# Side-chain swaps in a minibinder against a bacterial DUF2267 protein

The target was a bacterial DUF2267 domain-containing protein, and the sequence used may represent a single domain of it. The site lay mostly on helices and combined nonpolar side chains with some polar and charged ones.

Target sequence: MDELVKLVVQKTGIPEPAARQAVEVVLGFLKEKLPAPIADQIDAVVSGSGKLDDVTKGLKNFLKNS

Starting binder, 85 residues: MEKVKIKKVSVEYDENGLVKTLTIEDDKGLVITLERPTFKDVLTAMVSMVVESNADEFDFEPSQIEEVAELVLIGLENDKAAANQ

Predicted complex (target, then binder):
């Protein structure tokens, strides 16, 4: 979360509170639209402690079975 | 209440199957082009669309949910490849 918000501030020049709110809007949307196992792992990846392999495999299986 | 919606997503791949160029267009005519995007770059582009539109919500056409999942996957694969370099 903090790394992504910091990057948004750097790219857009907006204040950190506004950047954080916009990030929460986008992440909330992704969690609502994606299958729950993937959505839960996105939070971990965004916070910098995530398991990239688990999220990647979940997405590939979702797309493959679609 | 203002909502931004993604209307078009275009992907160009290199010879190794990695994303070279990603282009996202919203319903308000904003076009964002990313070279070699990471997962955070993709998220930042989506956030920028929300900020530029003064939007309270972000949305996709229902038929685009697979494209959204593919965007996340592309970012994750590029992040993984970069980490192994």
């Amino acid at each position: 979360m903090d790394e992504l918000v910091k990057l948004v501030v750097q790219k857009t020049g907006i204040p950190e509170p506004a950047a954080r709110q916009a990030v929460e809007v986008v992440l909330g949307f992704l969690k609502e639209k994606l299958p729950a196992p993937i959505a839960d792992q996105i939070d971990a990846v965004v916070s910098g402690s995530g398991k990239l392999d688990d999220v990647t495999k979940g997405l590939k299986n979702f797309l493959k079975n679609s | 209440m203002e909502k931004v919606k993604i209307k078009k997503v275009s992907v160009e791949y290199d010879e190794n199957g990695l994303v070279k160029t990603l282009t996202i267009e919203d319903d308000k005519g904003l076009v964002i082009t990313l070279e070699r995007p990471t997962f955070k770059d993709v998220l930042t582009a989506m956030v920028s669309m929300v900020v530029e539109s003064n939007a309270d919500e972000f949305d996709f056409e229902p038929s685009q949910i697979e494209e959204v999942a593919e965007l996340v996957l592309i970012g994750l694969e590029n992040d993984k490849a970069a980490a192994n370099q």

All structures and outcomes below were computed, with predicted complexes assessed at their interface, and none was measured. Each variant was built on the best design so far and compared with it. Swaps always refer to the binder.

## S to V at position 48, F to L at position 58, V to F at position 68

These swaps fell in the binder's first helix, the following loop and the second helix, respectively. The starting design could not be placed reliably on the target, so the old residues had no contacts to assign. The variant was predicted to bind more strongly and became the best design so far.

V48 now rested against target T12, L58 against target V26 and F29, and F68 against target F29, L30 and L34. Nonpolar contacts from all three segments probably helped define a binding mode, although no single swap could be credited.

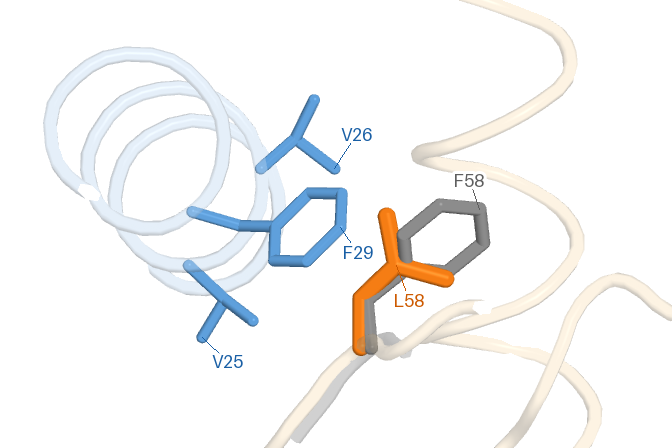
F to L at position 58 with target V25, V26 and F29; close-ups show the old side chain in gray, the new one in orange and target residues in blue. Throughout, dashed lines are the polar contacts of just the one model drawn; the text follows the consensus of the predictions, so the two can differ.

## L to V at position 43, V to F at position 47, L to I at position 76

In the first helix, L43 touched target L4, and V47 sat among target V8, A22, V23 and V26. L76, in the second helix, touched target V55. With these swaps installed, the design was predicted to be an inferior binder and was dropped.

The complex no longer had a dependable arrangement. An aromatic ring may have been too large for the space around position 47, but shortening residue 43 or reshaping residue 76 could also have contributed.

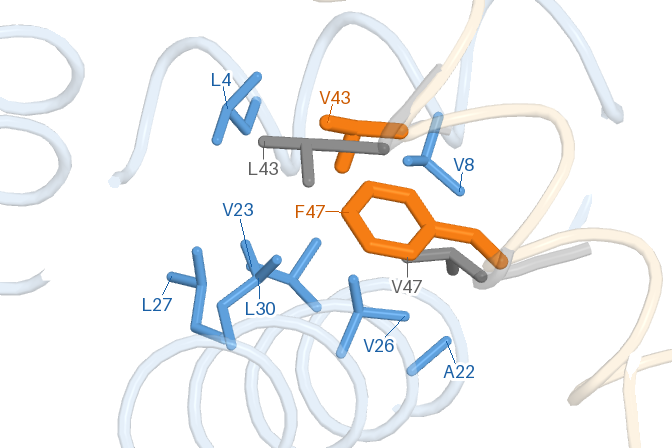
V to F at position 47 and L to V at position 43, with target L4, V8, A22, V23, V26, L27 and L30.

## F to D at position 60

The loop residue F60 lay against target F29. Relative to the best design so far, aspartate here raised predicted affinity, and the swap was kept.

D60 formed a salt bridge with target K33, while binder D59 lost its own bridge to that lysine. Binder L43, M46 and V51 gained contacts with target L27, L30 and T12, respectively, whereas T44 left target V8 and F68 left target L30. Moving the charge pair along the loop may have let the first helix settle more favorably.

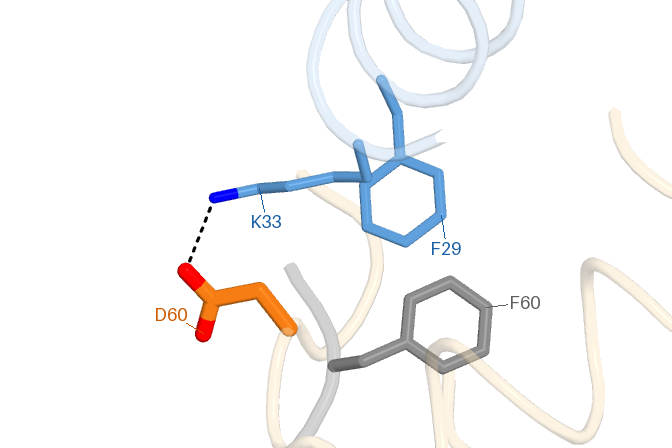
F to D at position 60, with target F29 and K33.

## T to I at position 44, D to Y at position 60, E to Y at position 66

T44 in the first helix touched target K11, and D60 paired with target K33. E66 in the second helix contacted target L63 and hydrogen-bonded to target S66. Together, the swaps were expected to weaken the complex and were not retained.

I44 added target L7, but Y60 traded the salt bridge for contact with target F29, and Y66 kept only a contact with target S66, without the hydrogen bond. Binder D59 resumed pairing with target K33, and the first helix lost contacts with target L27 and T12. This partly reversed the previous rearrangement, suggesting that losing D60 contributed.

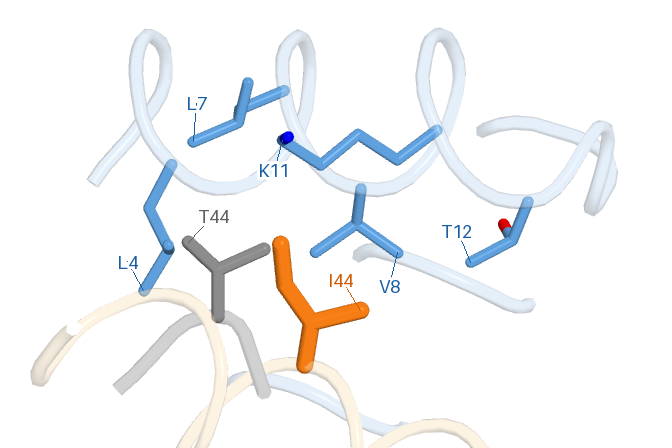
T to I at position 44, with target L4, L7, V8, K11 and T12.

## V to L at position 47, E to A at position 77, A to S at position 83

V47 occupied the nonpolar patch around target V23. In the second helix, E77 touched target T56 and formed a salt bridge with target K60, while A83 only grazed target L52. The modelled variant held the target less firmly and was set aside.

L47 kept the valine's contacts and reached target L4 as well. However, A77 could not pair with target K60, S83 made no lasting contact, and binder K80 lost its bridge to target D54. The lost charge pairs, crowding at position 47, or both could explain the decline.

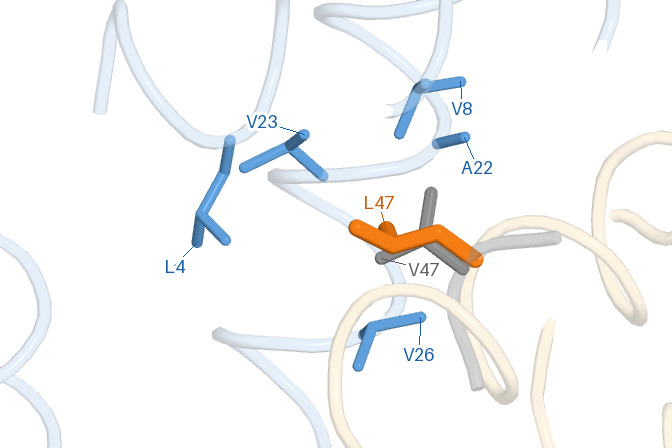
V to L at position 47, with target L4, V8, A22, V23 and V26.

## K to R at position 40, E to R at position 52

Both positions lay in the first helix, where K40 formed a salt bridge with target E3 and E52 brushed target T12. This variant was predicted to bind about as strongly as the best design so far, which stayed in place.

R40 preserved the bridge and added target L7, while R52 only skimmed target K11 and T12. Binder V48 lost target T12, and K80 exchanged its bridge to target D54 for contact with target L52. The gains and losses may have cancelled.

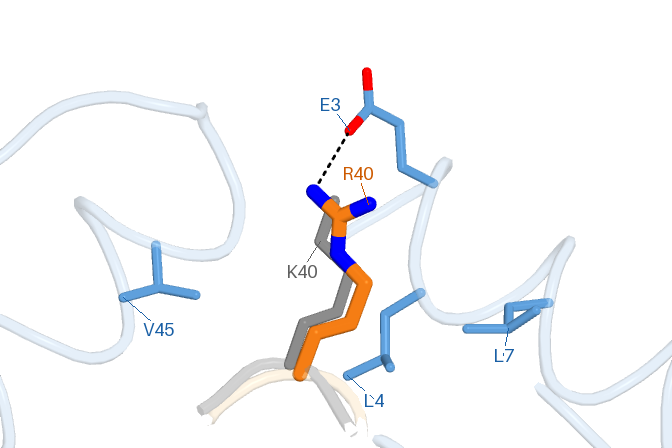
K to R at position 40, with target E3, L4, L7 and V45.

## D to T at position 56

D56, in the loop, had only marginal contact with target V25. With threonine installed, the design was predicted to be a roughly equivalent binder and was not adopted.

T56 was just as peripheral, which probably explains why removing the charge mattered little. Contacts shifted elsewhere without net benefit, including binder K80 switching from target D54 to D53.

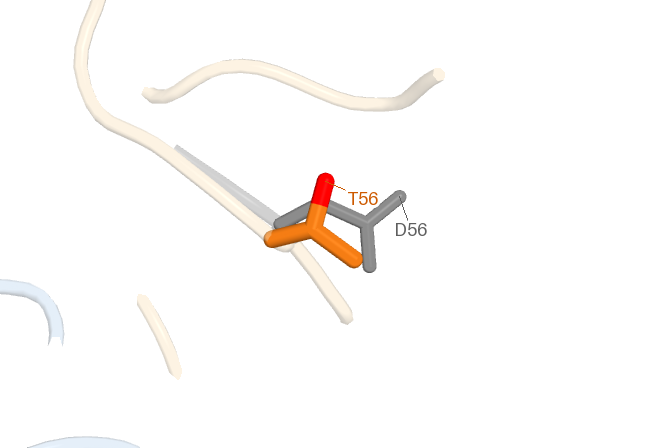
D to T at position 56, with no target residue near enough to be drawn.

## V to M at position 51, L to V at position 58

V51 in the first helix touched target T12 and I14, and L58 in the loop spanned target V25, V26 and F29. Against the best design so far, the pair lowered predicted affinity and was discarded.

M51 extended to target V8 and A22, but neighboring V48 lost target T12, and V58 retained only target F29. Valine was probably too short to cover the patch that leucine had spanned, though methionine may also have disturbed the helix's fit.

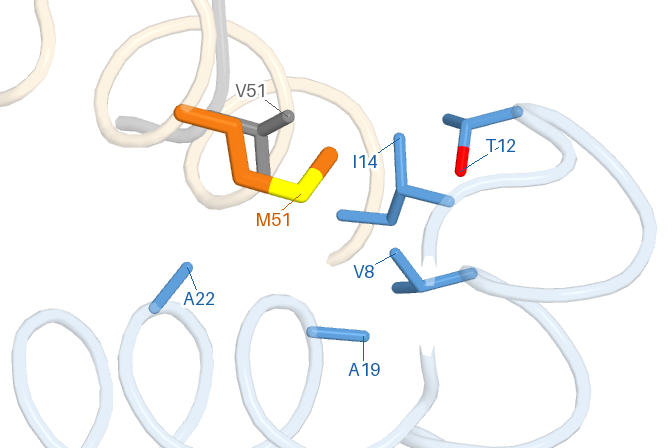
V to M at position 51, with target V8, T12, I14, A19 and A22.

## V to A at position 47, D to T at position 56

V47 contacted target V8, A22, V23 and V26, whereas D56 sat at the fringe near target V25. The swaps were expected to leave the complex about as stable, and neither was carried forward at this point.

A47 touched only target A22 and V23, and T56 remained marginal. Binder K40 and T44 gained target L4 and L7, respectively. A smaller residue at position 47 may have let the helix approach more closely, offsetting its own lost contacts.

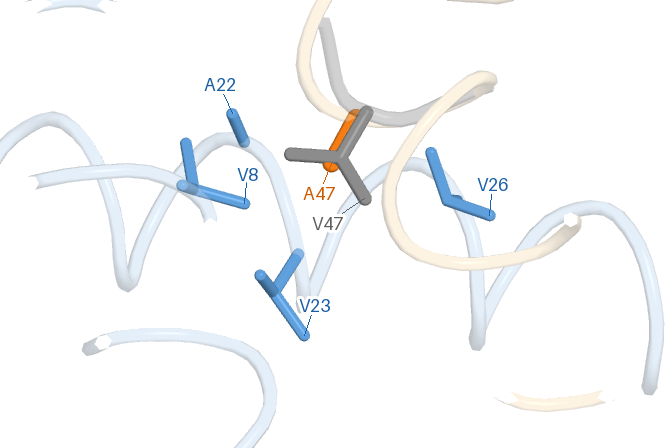
V to A at position 47, with target V8, A22, V23 and V26.

## V to S at position 48, L to F at position 58, D to Q at position 60

V48 rested on target T12, L58 covered target V25, V26 and F29, and D60 paired with target K33. In the prediction, the variant held the target far less firmly, and it was rejected.

S48 scarcely reached target T12, F58 lost target V25, and the uncharged Q60 lay against target F29 with no salt bridge. The first-helix contacts that had arrived with D60 also disappeared. New bridges from binder D41 to target K11 and from binder K80 to target D53 evidently did not compensate. The large drop probably reflected undoing several earlier changes at once.

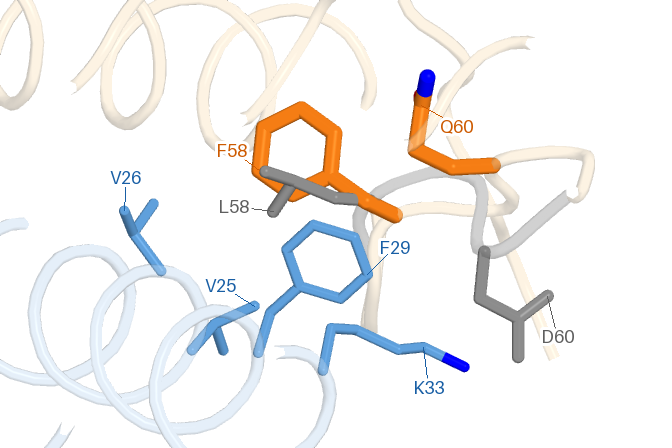
L to F at position 58 and D to Q at position 60, with target V25, V26, F29 and K33.

## K to M at position 40, E to K at position 66

K40 paired with target E3, while E66 touched target L63 and hydrogen-bonded to target S66. This variant was predicted to bind more strongly and became the best design so far.

M40 gave up the salt bridge and nestled against target L4, L7 and V45. K66 kept only target L63, and binder L43 lost target L27. Burying methionine against a nonpolar patch plausibly outweighed the lost polar interactions, although the charge reversal at position 66 was not tested separately.

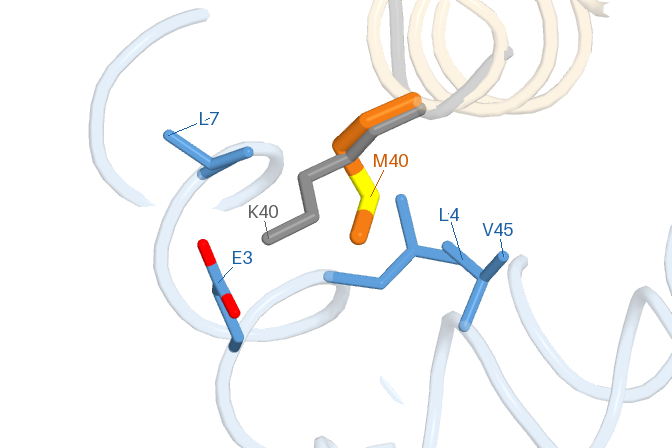
K to M at position 40, with target E3, L4, L7 and V45.

## V to I at position 42, D to T at position 56

V42, in the first helix, had no persistent target contact, and D56 only grazed target V25. With both swaps installed, the design was predicted to be a superior binder, and both were kept.

Neither new residue engaged the target any further, so the contacts did not explain the gain. The threonine alone had been neutral in an earlier background, which hinted at an indirect effect of I42 without establishing it.

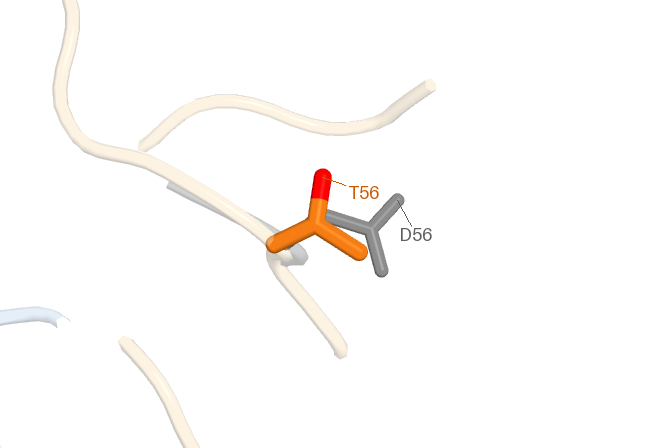
D to T at position 56, with no target residue within drawing range.

## A to Y at position 69, E to N at position 70

In the second helix, A69 sat against target F62 and L63, and E70 also touched target L63. Compared with the best design so far, these swaps sharply lowered predicted affinity and were dropped.

Y69 contacted target L34 instead, and N70 lost steady contact. Binder I65, K66 and L73 lost target F62, L63 and T56, respectively. Losses along the helix suggested that the bulky tyrosine had pushed it away, though N70 may have shared responsibility.

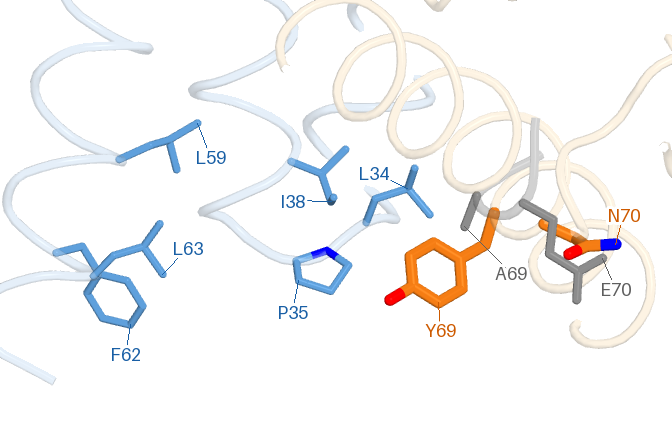
A to Y at position 69 and E to N at position 70, with target L34, P35, I38, L59, F62 and L63.

## V to T at position 48, A to L at position 69

V48 touched target K11 and T12, and A69 faced target F62 and L63. The pair was expected to weaken the complex and was not retained.

T48 kept only a faint contact with target T12. L69 preserved the alanine's partners and added target L34, but amid other shifts, binder M46 lost target L30 and L58 lost target V25. Extra bulk at position 69 may again have disturbed the fit, with a possible cost from the more polar T48.

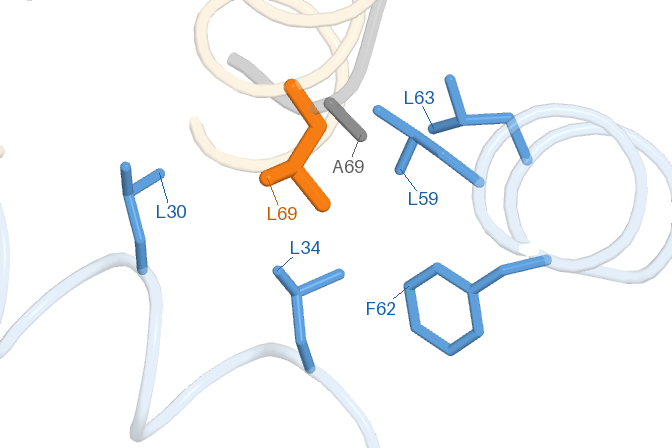
A to L at position 69, with target L30, L34, L59, F62 and L63.

## M to G at position 1, V to A at position 47

M1, at the binder's N-terminus, made no stable target contact, while V47 still touched target V8, A22, V23 and V26. The modelled variant held the target more firmly and became the best design so far.

G1 remained off the interface. A47 contacted target V8 and V23, and binder L43 and T44 gained target L27 and L7, respectively. Closer seating of the helix was again a plausible reason. Because alanine had earlier been part of a neutral variant, any benefit may have depended on intervening swaps such as M40, and a role for G1 was not excluded.

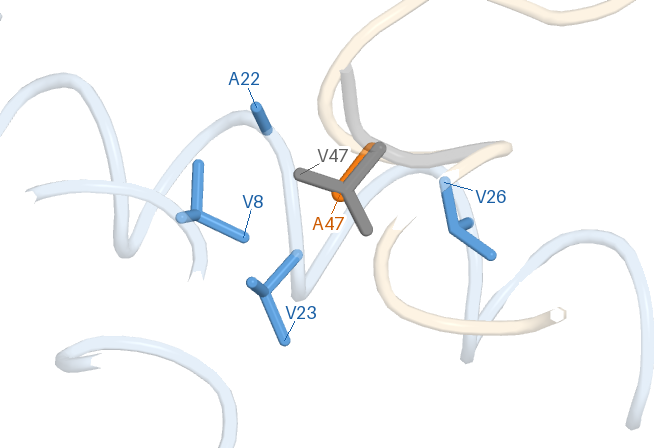
V to A at position 47, with target V8, A22, V23 and V26.

## V to T at position 48, D to S at position 59

V48 lay against target K11 and T12, and the loop residue D59 brushed target F29. This variant was predicted to bind about as strongly as the best design so far and did not replace it.

T48 kept target T12, S59 stayed marginal, and binder L73 lost target L63. Threonine, similar in shape to valine, appeared tolerable here, which pointed toward L69 as the likelier cause of the earlier decline.

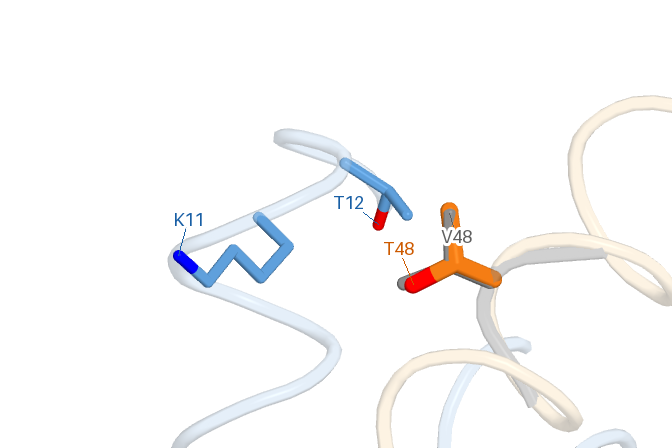
V to T at position 48, with target K11 and T12.

## The resulting design

The best design overall was the variant that introduced G1 and A47. It also carried M40, I42, V48, T56, L58, D60, K66 and F68. It was predicted to bind far better than the starting design, with a confidently modelled interface.

Final sequence: GEKVKIKKVSVEYDENGLVKTLTIEDDKGLVITLERPTFMDILTAMAVMVVESNATELDDEPSQIKEFAELVLIGLENDKAAANQ

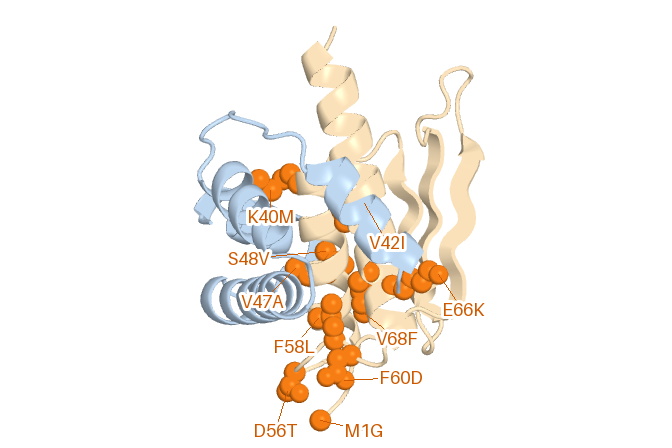
The whole final complex, with the target in pale blue, the binder in pale orange and side chains that differ from the start as orange spheres.

## What the predictions favored

The predictions favored two largely nonpolar helical faces joined by a loop that also engaged the target. In the binder's first helix, F39 covered target Q41, I42 and V45, M40 and L43 met the patch around target L4, and M46 reached target V26 and L30. Alanine or valine suited position 47, opposite target V8 and V23. Compact branched residues at positions 48 and 51 suited the area around target T12.

In the loop, leucine at position 58 spanned target V25, V26 and F29. Aspartate at position 60, paired with target K33, was the only gain traced to a single swap.

In the second helix, F68 met target F29, a small A69 faced target F62 and L63, and V72 and L73 flanked target L59. Binder E77 and K80 supplied complementary charges for target K60 and D54, although only the final model and combined swaps spoke to their value.

The changes to avoid were larger residues at positions 47 and 69, a shorter or aromatic residue at position 58, and loss of the negative charge at position 60. Each appeared in variants with weaker predicted binding, though always alongside other swaps. Larger side chains often touched more of the target without improving the prediction, so the fit of the whole helix seemed to matter more than the reach of any one residue.